Q: The target is a SAM-dependent methyltransferase from Phaeodactylibacter sp., with this sequence: MLSQDELKERVVPLMKKQGALYAKKLNVLARKAIAGESIRTITDSGLETVNEAEEGDFIVTNKTSAGESYILKPDVFQEKYRLKRTGEGGMDEYEARGKAVALELTKKMLAQLGLPDHFYFEAPWKEPMKACAGDFLAAPPDFSEVYRIGRKEFFETYSKAE

The starting minibinder is: MSIDERKRKVFELLVKEVRELLEKGIKVEVNLYESPALGKMVYFFAFAYKDEKGKFVYVIAEITEEDFEIAKKFKKEVDAQ

Here is the predicted structure of the unmutated complex.
Amino acid sequence: MLSQDELKERVVPLMKKQGALYAKKLNVLARKAIAGESIRTITDSGLETVNEAEEGDFIVTNKTSAGESYILKPDVFQEKYRLKRTGEGGMDEYEARGKAVALELTKKMLAQLGLPDHFYFEAPWKEPMKACAGDFLAAPPDFSEVYRIGRKEFFETYSKAE
Amino acid sequence: MSIDERKRKVFELLVKEVRELLEKGIKVEVNLYESPALGKMVYFFAFAYKDEKGKFVYVIAEITEEDFEIAKKFKKEVDAQ
């Protein structure tokens, strides 16, 4: 398993040379939660998730085929999203802040990086992350950290920034 | 089972759940959302109620366009109660 430093040393030079700038193109639906509210989400796999909100939390729903919902603390939500359009029924539309440099992990690209078709690294938040051929590596423009975006999620949620 | 077939089954179950709540005299708010995504529209069915312990419950699921048209009629039915 690669550390963040080991991963960055190996991949950042190629990300700078051949990566492209992307933005999350799908807006999210979001609202402020009611304290103690139980949030039941049924995913496209049929699994029900249940989350409980605390005072000030935001409920965020992705517009992907997975239809995931999650809870964000208010300071995190305000950093990640900005209001795009107010809606009816209590849900508003928000767009993601920020951009990322991303690089597709084709088999050619993995060979250039000296990496196998799958490998493990420590995510910026200190959890193991698996990357596979066909996935994308992403970083903020300052390359302070590197993370993985799954291929399906990437094409559903990101577009090249101009 | 296709994604659309599963969404249809989920929608049917959620409508049944709302009807059961209404039969118990529980007030239910139904909300519908449509939003553009990647050159198409996505549709959501949501409902909220307060359970017997006074806890707020919110349910949301993505549904098909066909079921969204059905859900609009269902929402009118719920709102009329």

A: All structures and effects here are computed predictions about the binding interface, not measurements.

Q: What happens with E17R and P36F?

A: This candidate is much less likely to bind, by the model. The binder's Glu17 forms a salt bridge with target Arg40, and its Pro36 backbone hydrogen-bonds to target Lys63. With the edits, no reliable bound structure emerges. Arginine would face another positive charge, and losing proline may loosen the backbone, so either edit could be responsible.

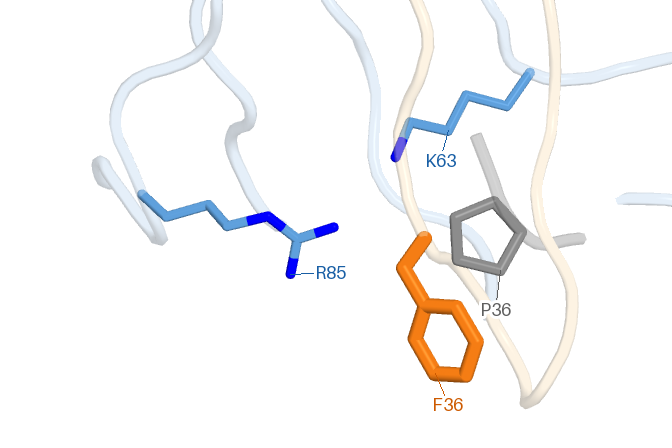
P36F near target Lys63 and Arg85, with the old side chain gray, the new one orange and target residues blue. The close-ups each come from a single predicted structure, whose polar contacts are dashed; a bond that most other predictions lack is treated as absent in the text.

Q: What about N31D?

A: Predicted binding is essentially unchanged, so the starting design remains the parent sequence. Asparagine and aspartate both only graze target Gly89 from the binder's first strand.

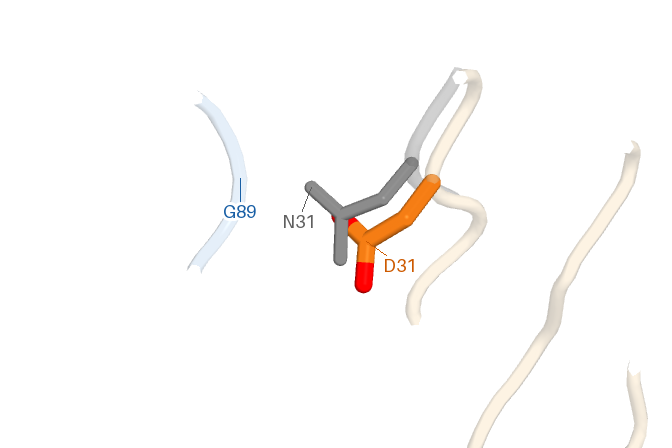
N31D beside target Gly89.

Q: How do S35E and F44D fare?

A: They are expected to hurt badly. The binder's Ser35 hydrogen-bonds to target Lys63, while its Phe44, on the second strand, rests against target Leu29 and Thr61. The model cannot place the edited binder with confidence. Trading a sheltered aromatic ring for a charge is probably costly, though the two effects cannot be separated.

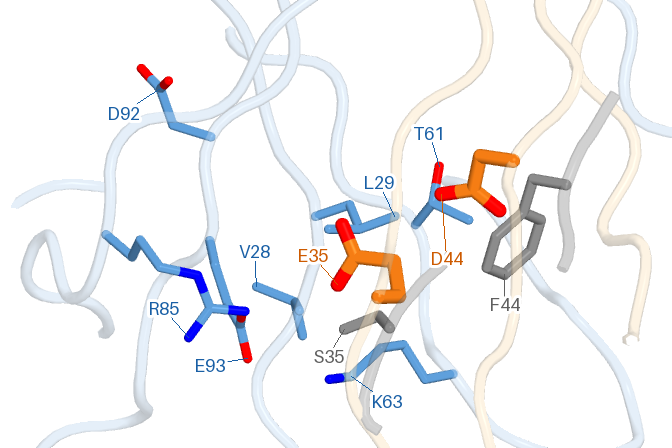
F44D and S35E, laid onto the parent sequence's pose, near target Leu29, Thr61 and Lys63.

Q: And R6H?

A: It makes little predicted difference and is not kept. Arg6, on the binder's first helix, lies against target Asp44 and Ser45, whereas the shorter histidine just brushes Asp44. The binder's Phe44 gains contact with target Gly67, perhaps offsetting the loss.

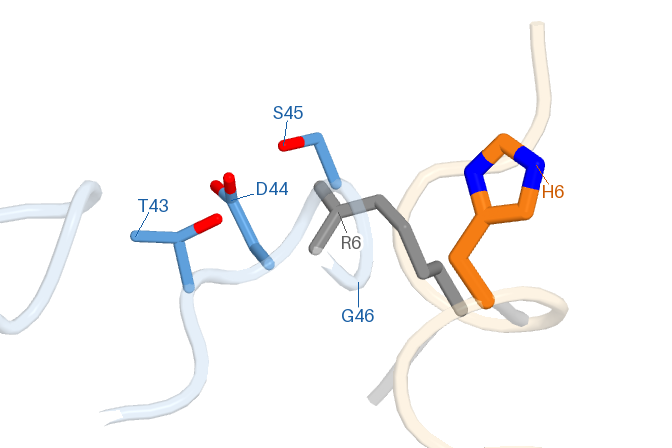
R6H near target Asp44 and Ser45.

Q: What if R6H comes with I60L?

A: The pair is predicted to bind more weakly, with no dependable pose. Since R6H alone is neutral, suspicion falls on I60L. Ile60, on the binder's third strand, forms backbone hydrogen bonds with target Arg40 and Ile42. Isoleucine branches close to the backbone and favors strands, so it may support this pairing better than leucine.

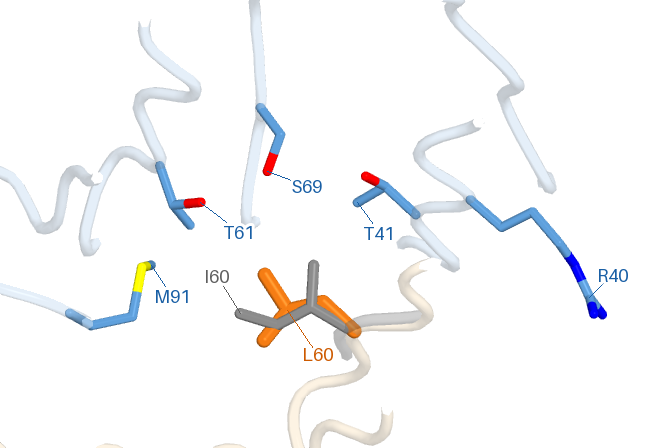
I60L near target Arg40, Thr41 and Thr61.

Q: What do E17Q and A37V do?

A: Binding becomes far less likely, by the model, which finds no convincing arrangement. Glutamine lacks the charge for the salt bridge to target Arg40. Valine adds bulk to a binder loop where Ala37 touches target Lys63. Both candidates that replace Glu17 fare poorly, suggesting its charge matters, but each carries a second edit.

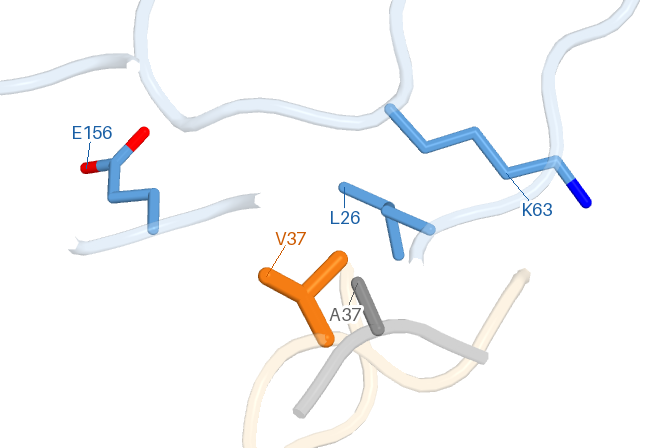
A37V near target Leu26, Lys63 and Glu156.

Q: How about L14I with I60H?

A: These are expected to hurt, and the binder's placement becomes uncertain. Its Leu14, on the first helix, only skims target Ile42, while its Ile60 pairs with the target strand. A polar ring may fit there poorly, although L14I could also unsettle the helix.

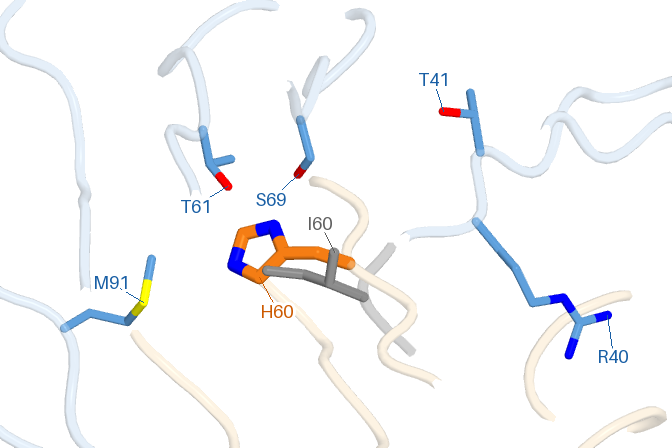
I60H near target Arg40, Thr41 and Thr61.

Q: What does Y58E do?

A: This single edit is predicted to make binding much weaker. Tyr58, on the binder's third strand, nestles against target Arg31, Glu37, Ile39 and Met91, and its backbone pairs with target Ser38 and Arg40. Glutamate yields no trustworthy pose, probably because it leaves that surface uncovered and brings a negative charge near Glu37.

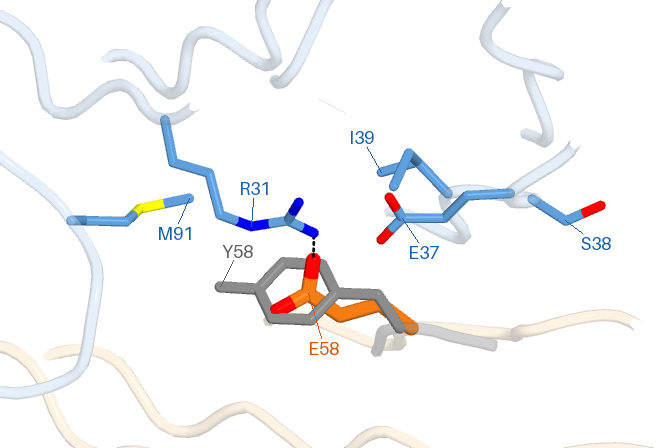
Y58E among target Arg31, Glu37, Ile39 and Met91.

Q: What about F44M, Y49L, K55G and E62I together?

A: The candidate is less likely to bind, by the model, and its position is unresolved. It gives up the Phe44 ring against target Leu29 and Thr61, along with Lys55, which touches target Ser38 and forms a salt bridge with target Glu52. The binder's Tyr49 and Glu62 make only glancing contacts, so the other two edits are likelier causes.

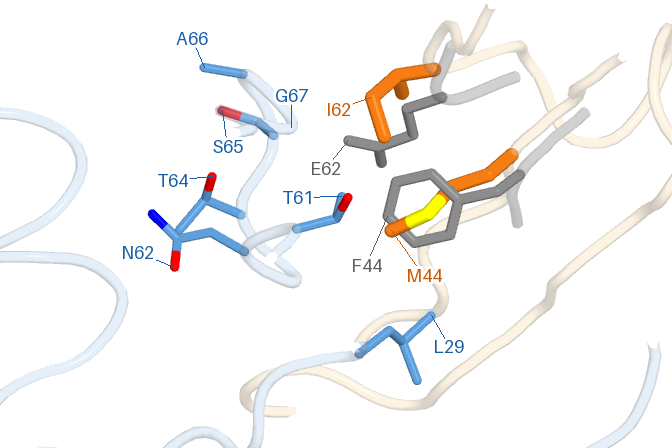
F44M and E62I near target Leu29, Thr61, Thr64 and Ser65.

Q: And A37G with F56H?

A: This pair is predicted to bind more tightly and becomes the parent sequence. Histidine keeps phenylalanine's contacts with target Ile34 and Glu37 and its backbone pairing with target Ser38. Glycine loses alanine's contact with target Lys63 and lightly touches target Leu26, while the binder's Ala61 now meets target Ile42. A more flexible loop might let the binder settle, but the contacts offer no clear explanation.

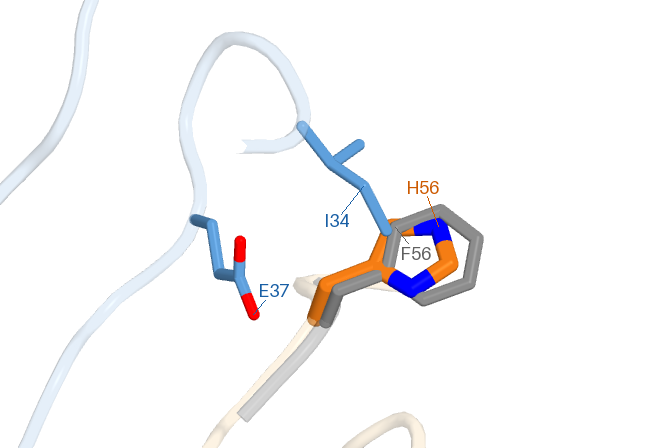
F56H beside target Ile34 and Glu37.

Q: What follows from I3H, S35D, L38F and I60E?

A: They are expected to hurt. Histidine retains little of Ile3's contact with target Asp44. Aspartate moves position 35's hydrogen bond from target Lys63 to Asn62. Phenylalanine keeps only target Leu26, where Leu38 also reaches Lys25 and Glu156. Glu60 preserves the backbone pairing.

Elsewhere, the binder's Lys7, Pro36 and Phe44 lose their respective contacts with target Asp44, Lys63 and Leu29, and its Glu62 ends up near the like-charged Asp44. No one edit can be blamed.

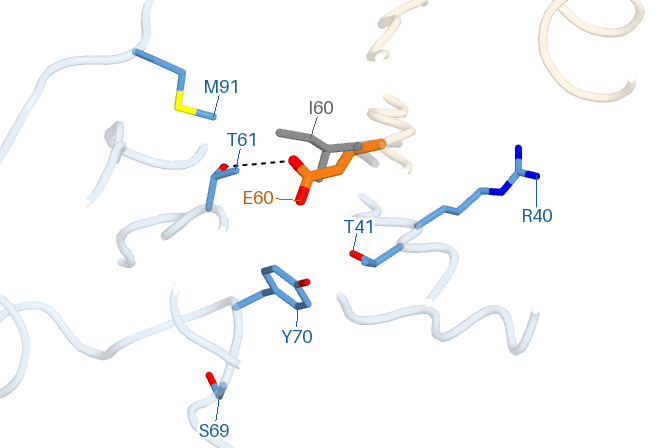
I60E near target Arg40, Thr41 and Thr61.

Q: How does Y58W fare?

A: It is expected to help, and it is carried forward. Tryptophan keeps tyrosine's backbone pairing and contacts with target Arg31, Glu37, Ile39 and Met91, and also reaches target Ile59. The larger ring probably fills this partly hydrophobic site more completely. The binder's Arg6 also gains a salt bridge with target Asp44.

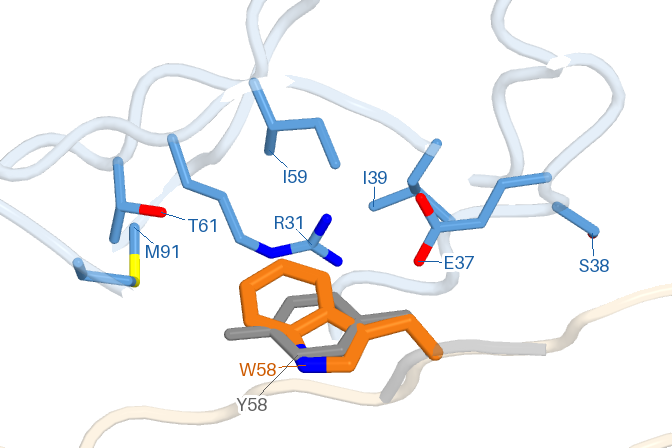
Y58W among target Arg31, Ile39, Ile59 and Met91.

Q: What about I3V and N31Q?

A: Predicted binding stays about level, and neither is kept. The binder's Ile3 now only brushes target Asp44 and Lys152, and valine brushes Asp44 alone. Glutamine loses asparagine's faint contact with target Gly89. Both positions appear peripheral.

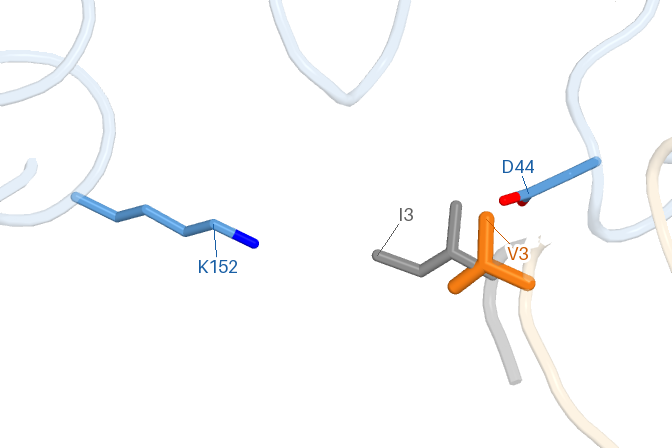
I3V near target Asp44 and Lys152.

Q: What happens with K7R, N31Q, S35G and E62K?

A: This candidate is more likely to bind, by the model, and becomes the parent sequence. Arg7 hydrogen-bonds to the backbone of target Ser65, where lysine leaned on target Asp44. Lys62 hydrogen-bonds to the backbone of target Thr64, which glutamate only grazed. Both long, basic side chains can donate to backbone carbonyls. Gln31 settles against target Gly89, while Gly35 gives up serine's contacts with target Leu29 and Lys63.

Elsewhere, the binder's Leu32 gains a backbone hydrogen bond to target Glu88. Its Tyr33 trades a hydrogen bond to target Gly89 for contact with Leu29, and its Arg6 loses the salt bridge but touches target Ser45. The credit belongs to the set.

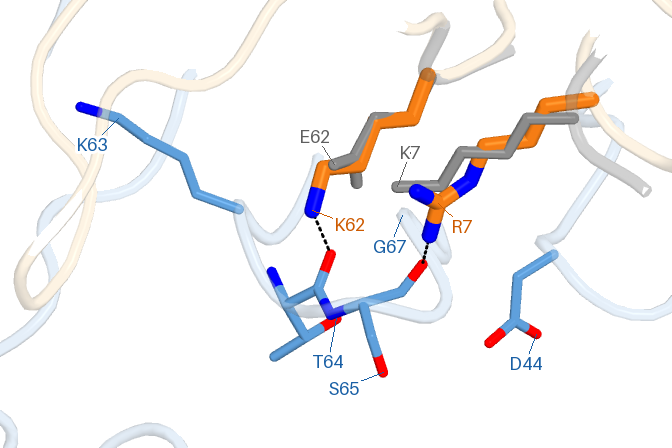
E62K and K7R near target Asp44, Thr64 and Ser65.

Q: And R7K, A48S, H56F and I70E?

A: The predicted effect is negligible, so the parent sequence stands. Lys7 loses arginine's hydrogen bond to target Ser65, Phe56 makes the same contacts as histidine, and binder positions 48 and 70 have no lasting target contact before or after. Undoing K7R and F56H at no evident cost hints that neither drove the earlier gains, though the other edits could mask an effect.

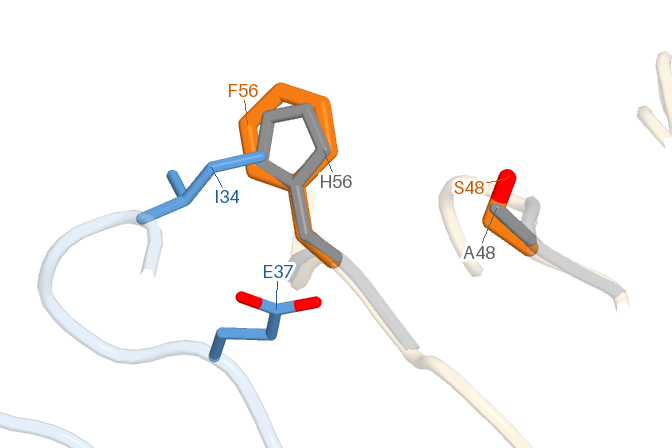
H56F and A48S, with target Ile34 and Glu37.

Q: Which design is best overall?

A: The one carrying K7R, N31Q, S35G, A37G, F56H, Y58W and E62K. It is predicted to bind much more tightly than the starting design, with a confidently modelled interface: MSIDERRRKVFELLVKEVRELLEKGIKVEVQLYEGPGLGKMVYFFAFAYKDEKGKHVWVIAKITEEDFEIAKKFKKEVDAQ

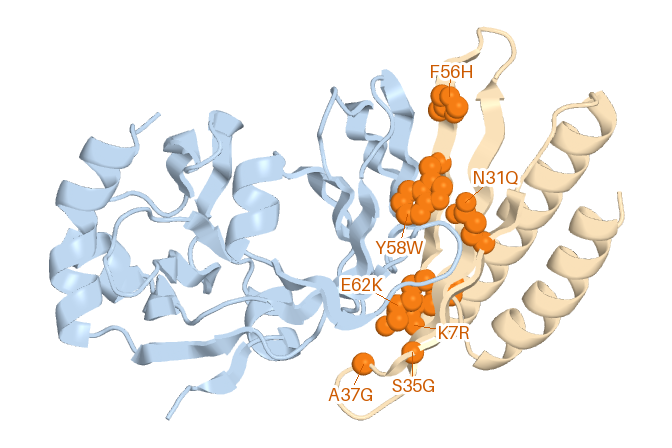
The final complex, with the target pale blue, the binder pale orange and side chains that differ from the start as orange spheres.

Q: What does this target want from a binder?

A: The predictions favor a strand that pairs, through binder positions 56, 58 and 60, with the backbone of target Ser38, Arg40 and Ile42. The clearest preference is a large aromatic at 58, with tryptophan ahead of tyrosine and glutamate far behind. Position 60 appears to prefer isoleucine, while 56 accepts histidine or phenylalanine.

Mostly on evidence from combined edits, the predictions also favor keeping the binder's Phe44 against target Leu29 and Thr61, its Glu17 opposite target Arg40, its Lys55 opposite target Glu52 and its Pro36 by target Lys63. Glycines at 35 and 37 and lysine at 62 accompany predicted gains, while positions 3, 6 and 31 tolerate some variation. They argue against acidic side chains at binder positions 35, 44, 58 and 60, removing the negative charge at 17, and adding bulk at 36 to 38.